# A minibinder for the Mycoplasmopsis meleagridis nuclease

The target is a nuclease from Mycoplasmopsis meleagridis, possibly a single domain of the protein.

Target sequence: MISLISLLFITSSCNNNFDKPFYKIVSNEIWDIHDGDTFKVTKNKQNYTIRLFGIDTPEINFVKNKIKTNYAIKARTFTENFLKNSPIELTYLKKDFYGRYVCLVKNSKNEDLVYKIALNGFGIVRYADDENYKNPFYIADEELKVYIQKLMTAEKIAKKNKIGIWSNEKLYTKIYS

Starting binder, 70 residues: MPARPPPFESPDQFARLIEYALDNTPNLSGEDRAELEELLRKAEEFRRKGTIDFALAVAADRLISRIRRQ

Modelled complex:
């Protein structure tokens, strides 16, 4: 006899339902590493866009901001090299309004891409909040809160050691303005 | 190449982010407040249509990023 509590757990599991097309990819399935926090995968003749969770790397703007673009290219190159260590494991967290899969990413060396980006000063921790429930990007999941705290620590280390985008105050201002 | 949008889950979340910035930014200048209020008005118009305007999302994201530096 399945109790009402068991039925509630089943329906609760379905509340996070979106198709998770695959959990591992190899390097030749990755065809467009557009910038440091976004890349595209072709698998079974379908295209998927992967957006990294909780991180914001600089975007490429060849027209107006050479410094931003230079650091965007550095972040893209880091991600590109990271993804050469296949197989790549994906952890799906959500799907955004534009149909992108928001993910955590690990490589064959068991390295965490999002964490490494923050630690090496290639991006900032953004779009994930563990402290203020009124923040629209607030994350209630306890395991994910612990992960966000880990990301914030990595960012703080990069800031303290003046790594990458943190190498001087004017770089951050020029990159994220 | 155009800027990419922030990873908003919905038009509601986008509008709420602008509201959050208005309500929770200490020492927000009158000019920045006016700009955020105009962005919110537009975001609510698009929210009623069930969408997020790309240029608006980029503009709001850039303003909020600049405000965070303070």
């Amino acid at each position: 006899m399945i109790s009402l509590i068991s039925l509630l757990f089943i329906t609760s599991s379905c509340n996070n339902n979106f198709d998770k097309p695959f959990y591992k990819i190899v390097s030749n399935e990755i065809w467009d590493i557009h910038d440091g926090d976004t890349f595209k995968v072709t698998k079974n003749k379908q295209n998927y866009t992967i957006r990294l969770f909780g991180i914001d790397t600089p975007e490429i703007n060849f027209v107006k901001n050479k410094i931003k673009t230079n650091y965007a290219i550095k972040a893209r190159t880091f991600t590109e090299n990271f993804l050469k260590n296949s197989p790549i494991e994906l952890t799906y967290l959500k799907k955004d309004f534009y149909g992108r899969y928001v993910c955590l990413v690990k490589n064959s060396k068991n390295e965490d891409l999002v964490y490494k980006i923050a630690l090496n000063g290639f991006g900032i921790v953004r779009y994930a909040d563990d402290e203020n429930y009124k923040n629209p990007f607030y994350i209630a999941d306890e395991e994910l809160k612990v992960y966000i705290q880990k990301l914030m620590t990595a960012e703080k280390i990069a800031k303290k050691n003046k790594i990458g985008i943190w190498s001087n105050e004017k770089l951050y201002t020029k990159i994220y303005s | 190449m155009p800027a990419r949008p922030p990873p908003f889950e919905s038009p509601d979340q986008f509008a709420r982010l602008i509201e959050y910035a208005l309500d929770n930014t200490p020492n927000l200048s009158g000019e920045d407040r006016a700009e955020l209020e105009e962005l919110l008005r537009k975001a609510e118009e698009f929210r009623r249509k069930g969408t997020i305007d790309f240029a608006l999302a980029v503009a709001a994201d850039r303003l909020i990023s600049r405000i965070r530096r303070q």

The site spans an acidic patch (D35, D37, D56), the aromatic loop residues F97 and Y98, a loop from N132 to F137, and the surface around R126, Y127 and Y172. The binder meets it with a proline-rich N-terminal loop and helices 1 and 3.

Plausible as they may look, all structures and binding effects here are computed, not measured. Each design mutates the running best, initially the starting binder, and its mutations carry forward only if it takes that place.

## The helices and the acidic patch

The first design combines Q13S, A57L and R66A, and predicted binding is sharply reduced. Binder Q13 normally hydrogen-bonds to the backbone of target P136 and rests against P136 and F137, while A57 and R66 only graze the target. Serine may be too short to do the same, but the model finds no reliable pose to confirm this.

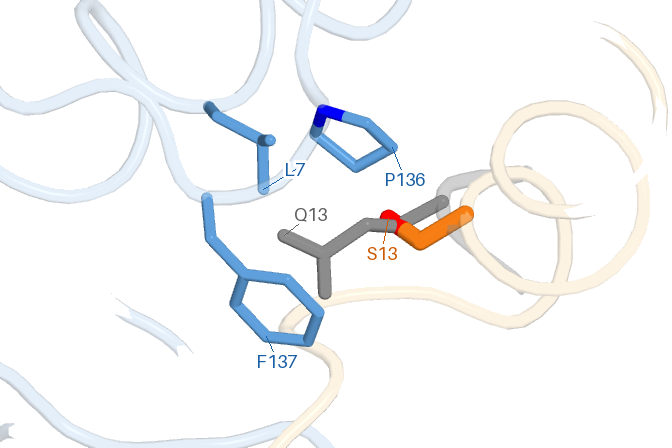
Q13S beside target P136 and F137, with the old side chain gray, the new one orange and target residues blue. Throughout, dashed lines are the polar contacts of just the one model drawn; the text goes by what most predictions agree on, which may be fewer bonds.

With R4N, F8Y and R69Y, predicted affinity is higher, and this becomes the running best. Binder R4 forms salt bridges with the acidic patch but lies near the target's positive R51. Neutral N4 instead hydrogen-bonds to target D35, D37, T38 and R100, plausibly a better match for mixed charges. Binder Y8 keeps its backbone bond to target F97 and its packing on F137, and Y69 still lies against target Y172. No mutation can be credited alone.

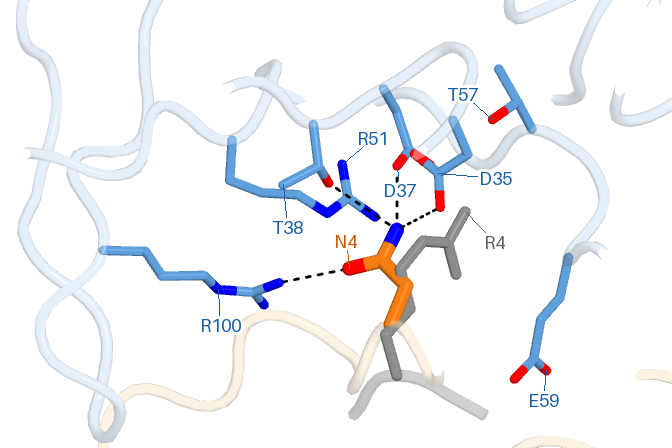
R4N among target D35, D37, T38, R51 and R100.

D61N with R68E is less likely to bind, by the model. Binder N61 still hydrogen-bonds to target R126 and Y127 but gives up the salt bridge to R126. Binder E68 forms its own bridge to R126, while the hydrogen bond to the target V125 backbone disappears. Moving the negative charge along the helix seems a poor trade.

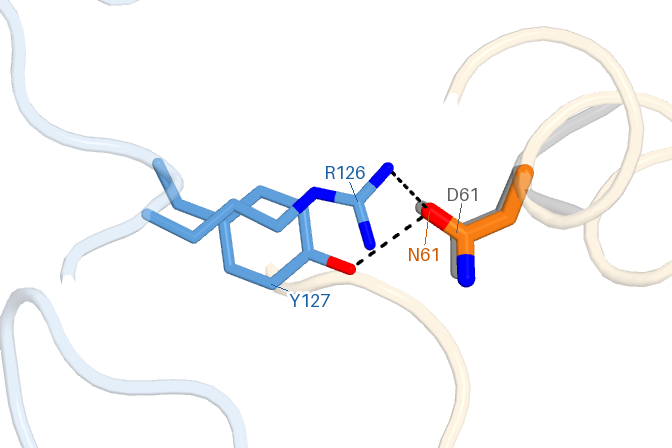
D61N beside target R126 and Y127.

## Around target F97, P136 and F137

P5A, R16I and L17A together lower predicted affinity greatly, leaving no dependable pose. In the running best, binder P5 sits against target Y98 and R100, R16 against P136, and L17 against P136 and F137. The alanines probably remove useful nonpolar surface in separate places at once.

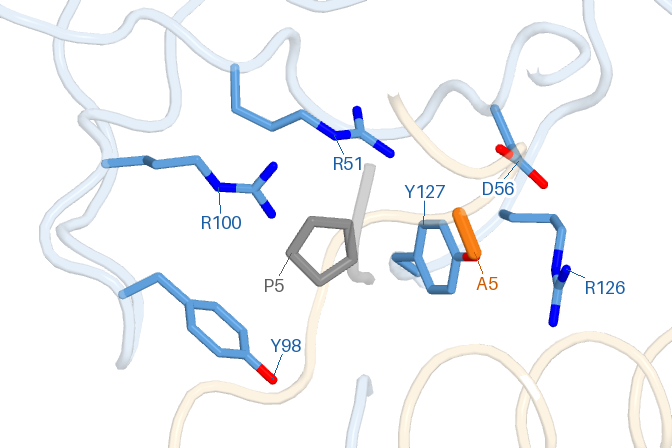
P5A overlaid on the earlier pose, near target Y98 and R100.

For E9Q, R16E and I52M, predicted binding is much reduced. Binder Q9 still touches target K94 but, being neutral, cannot keep the salt bridge. Binder E16 stays on target P136 and M52 on F97. The lost bridge is the visible change, though the charge reversal at 16 could also matter.

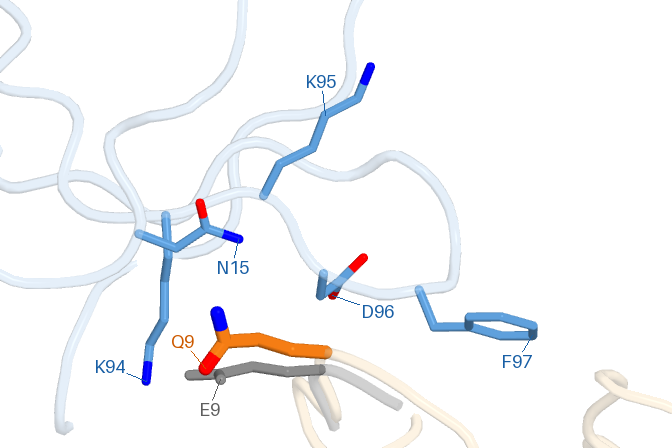
E9Q near target K94, D96 and F97.

L17I with R62E leaves predicted binding essentially unchanged. Isoleucine covers target P136 and F137 as leucine does. Binder E62 sheds both a salt bridge to target E59 and an unfavorable approach to K68, effects that may cancel.

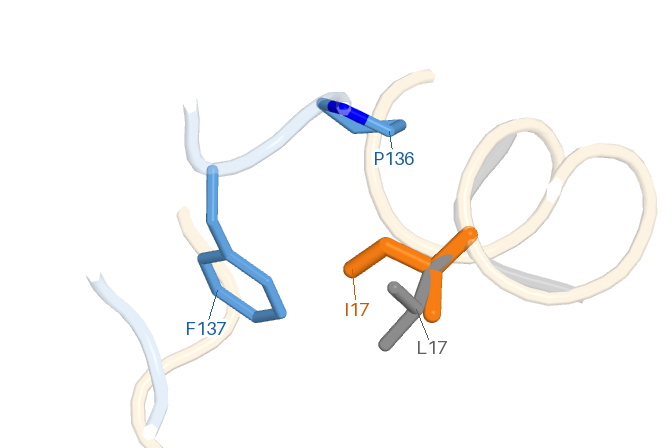
L17I against target P136 and F137.

The design with Y8N, R16W and L17W is far less likely to bind, by the model, and has no trustworthy pose. Asparagine removes the binder ring that meets target F137, and neighboring tryptophans may overcrowd the surface at P136. Either could be responsible.

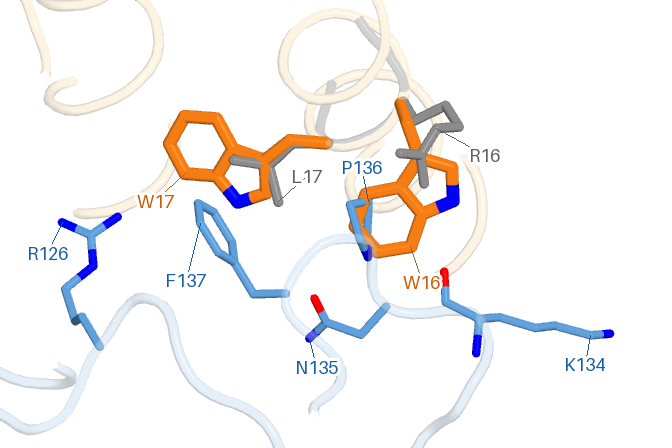
L17W and R16W overlaid on the earlier pose, near target P136 and F137.

## Helix 3 and the N132 loop

After I64M and R68S, predicted affinity is about the same. Binder position 64 has little contact either way. Binder S68 loses the hydrogen bond to the target V125 backbone but also ends the repulsion with R126. Arginine therefore looks dispensable here, which points tentatively to D61N or the acidic E68 for the earlier decline.

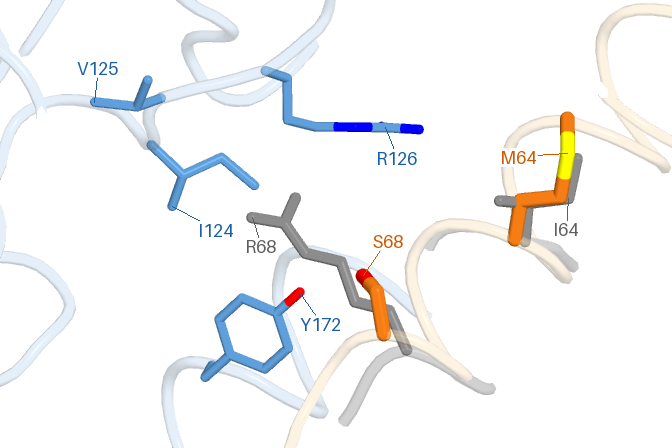
R68S and I64M near target V125, R126 and Y172.

P5V, Y20F and S65A make no real difference to predicted binding. Binder V5 keeps its packing on target Y98 and its backbone bond to R100. Binder F20 still lies along target N132 and K134 to P136, without the hydrogen bond to N132, and A65 drops the bond to the target Y176 backbone. Binder N4 also loses its bonds to target D35, D37 and T38, so that network may not be essential.

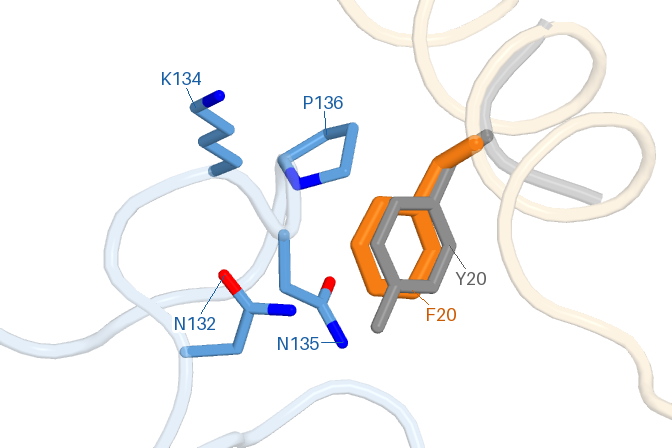
Y20F along target N132, K134, N135 and P136.

Y20F and S65A return with T51M, and predicted binding is again unchanged. Binder M51, like threonine, only brushes target F97, and the A65 backbone now hydrogen-bonds to target Y172. Both designs suggest that the binder's hydroxyls at 20 and 65 contribute little.

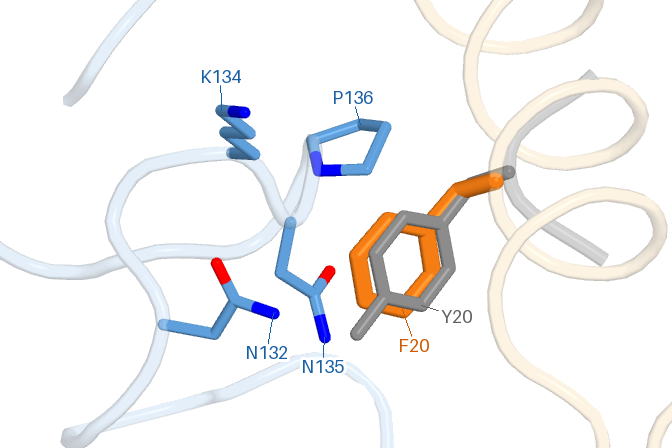
Y20F beside target N132 and P136.

With S65L and Y69F, predicted binding is improved, making this the running best. Binder L65 replaces a hydrogen bond with packing against target I124, R126 and Y176, and F69 touches target T173 as well as Y172. Binder R68 also gains a salt bridge to target E155. Leucine plausibly fills nonpolar space that serine and alanine leave open, though its effect is not separated from that of Y69F.

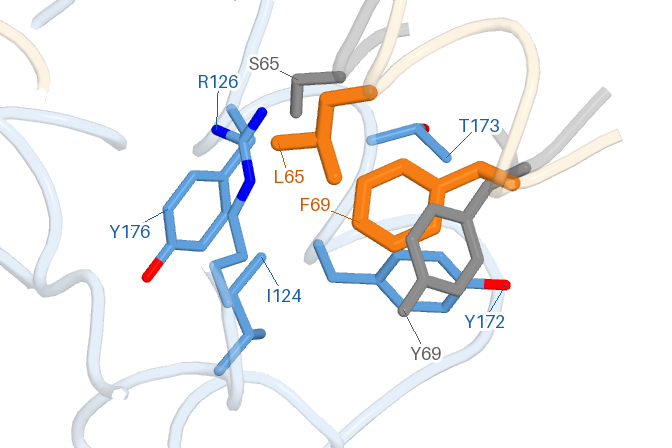
S65L and Y69F among target I124, R126, Y172, T173 and Y176.

## The N-terminal loop and its neighbors

P5Y, Y8W and I52F bring a steep fall in predicted affinity. The larger rings still meet target Y98, F137 and F97, respectively, but binder N4 loses its bonds to target D35 and T38. Added bulk may displace the loop. However, those bonds were lost earlier without penalty, so the contacts do not fully explain the result.

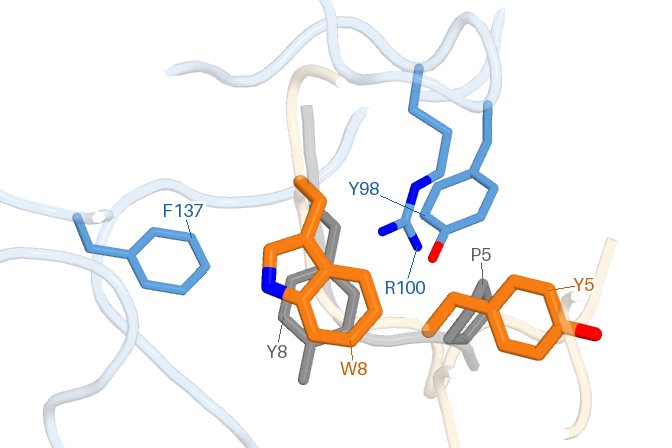
Y8W and P5Y near target Y98, R100 and F137.

The pair M1V and A3G is about as likely to bind as the running best, by the model. Neither residue at binder position 1 holds a steady contact, and glycine at 3 merely loosens the packing on target E59. The tip of the chain appears to carry little.

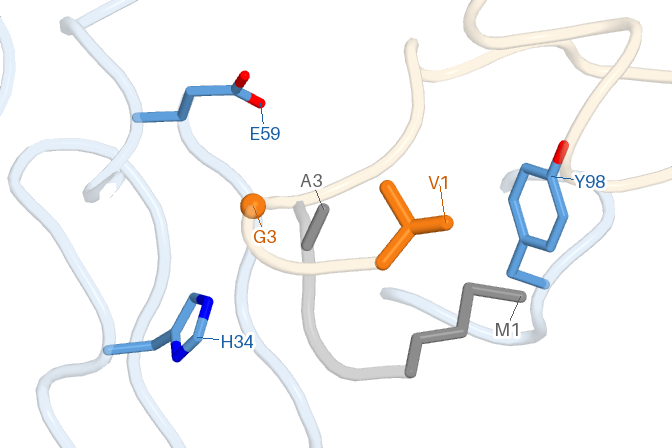
A3G and M1V near target H34, E59 and Y98.

With P7I, P11E and Y20D, predicted binding is heavily reduced and no convincing pose emerges. Binder P7 ordinarily rests on target R51 and Y127, P11 on F97, and Y20 along the N132 loop. All these rings are removed, with charges replacing the latter two, so lost packing and lost proline rigidity are both possible causes.

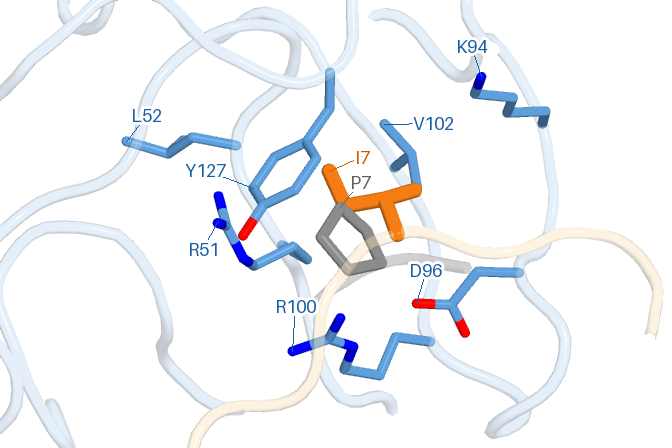
P7I overlaid on the earlier pose, near target R51 and Y127.

L17M with F46K leaves predicted affinity where it was. Methionine maintains the packing on target P136 and F137, consistent with a preference for medium-sized nonpolar side chains. Binder position 46, in helix 2, makes no lasting target contact.

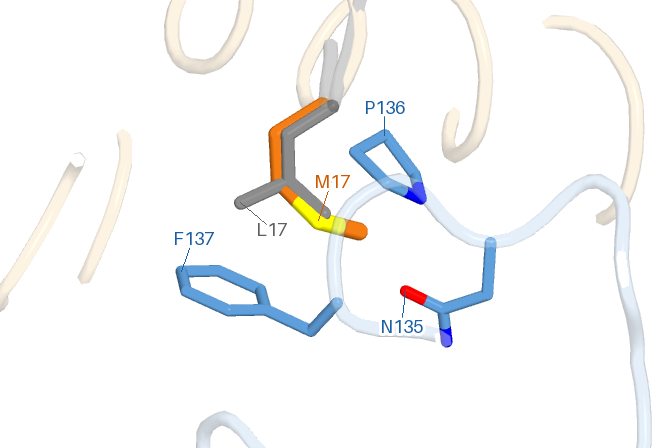
L17M beside target N135, P136 and F137.

## The acidic patch and the faces of helices 1 and 3

The N4T, S10D and L65F design has much lower predicted affinity. Binder T4 loses asparagine's hydrogen bonds and only skims the target, while D10 remains marginal at target F97. Binder F65 keeps leucine's partners and adds target Y172, but binder R68 loses its links to target V125 and E155. The ring may shift helix 3, although the mutations cannot be judged separately.

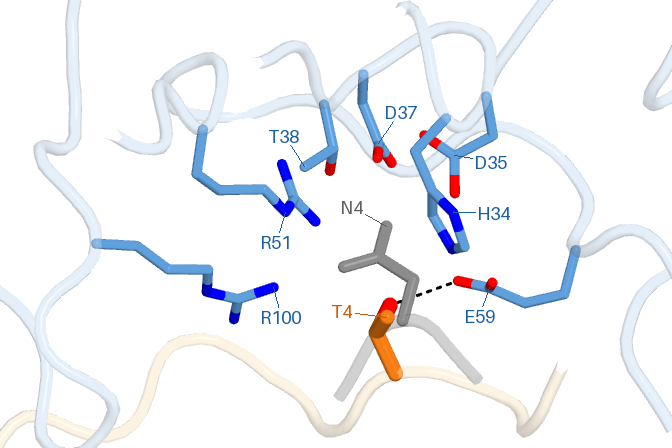
N4T among target D35, D37, T38 and R100.

Q13W, R62A and R68S make binding far less likely, by the model, with no credible pose. Earlier designs tolerated R68S and a change at binder position 62, so suspicion falls on tryptophan, which may not fit where glutamine meets target P136. That is uncertain, since binder R68 has since acquired its bridge to target E155.

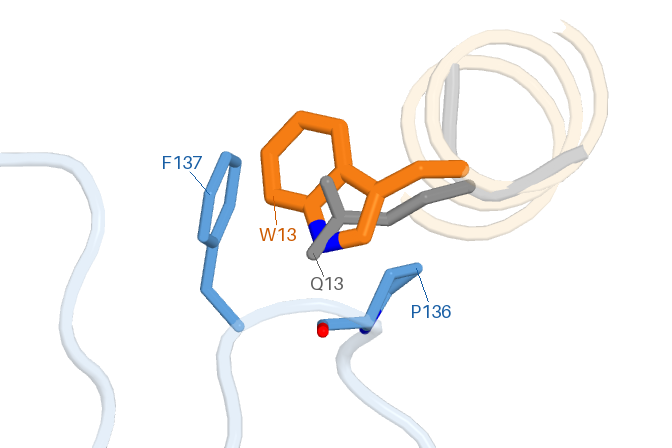
Q13W overlaid on the earlier pose, beside target P136 and F137.

## The complex

The best design overall differs from the start by R4N, F8Y, S65L and R69F. Its predicted affinity is far higher, and its interface is modelled with confidence.

Final binder: MPANPPPYESPDQFARLIEYALDNTPNLSGEDRAELEELLRKAEEFRRKGTIDFALAVAADRLILRIRFQ

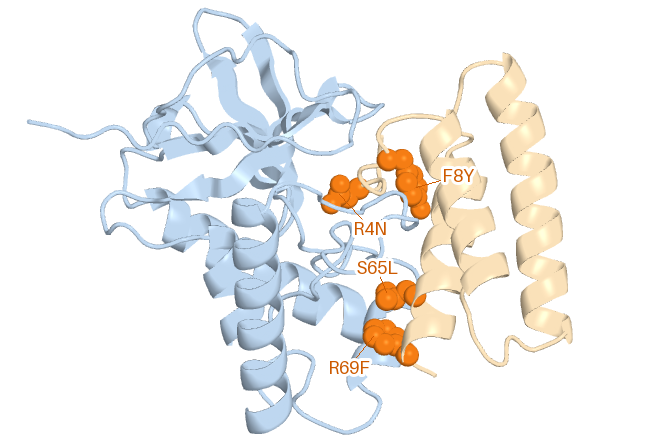
The final complex, with the target pale blue, the binder pale orange and side chains that differ from the start as orange spheres.

## What this target wants

Because the mutations come in groups, preferences at single positions remain inferences. In the binder's N-terminal loop, the predictions favor asparagine at 4 for the mixed charges around target D35 and R100, proline or valine at 5, and tyrosine at 8 against target F137, with its backbone bonded to F97. They also support keeping the prolines at 7 and 11 and the glutamate at 9 opposite target K94.

On helix 1, facing the target's N132 to F137 loop, they favor glutamine at 13, arginine at 16, leucine, isoleucine or methionine at 17, and tyrosine or phenylalanine at 20. On helix 3, they favor aspartate at 61 for target R126, leucine at 65 against target I124 and Y176, and phenylalanine at 69 against target Y172. Binder positions 1, 3, 46, 51 and 64 appear permissive.

The predictions argue against crowding binder positions 5, 8, 13, 16, 17 or 65 with larger rings, shrinking the side chains that cover target P136 and F137, and neutralizing the binder's acids at 9 and 61.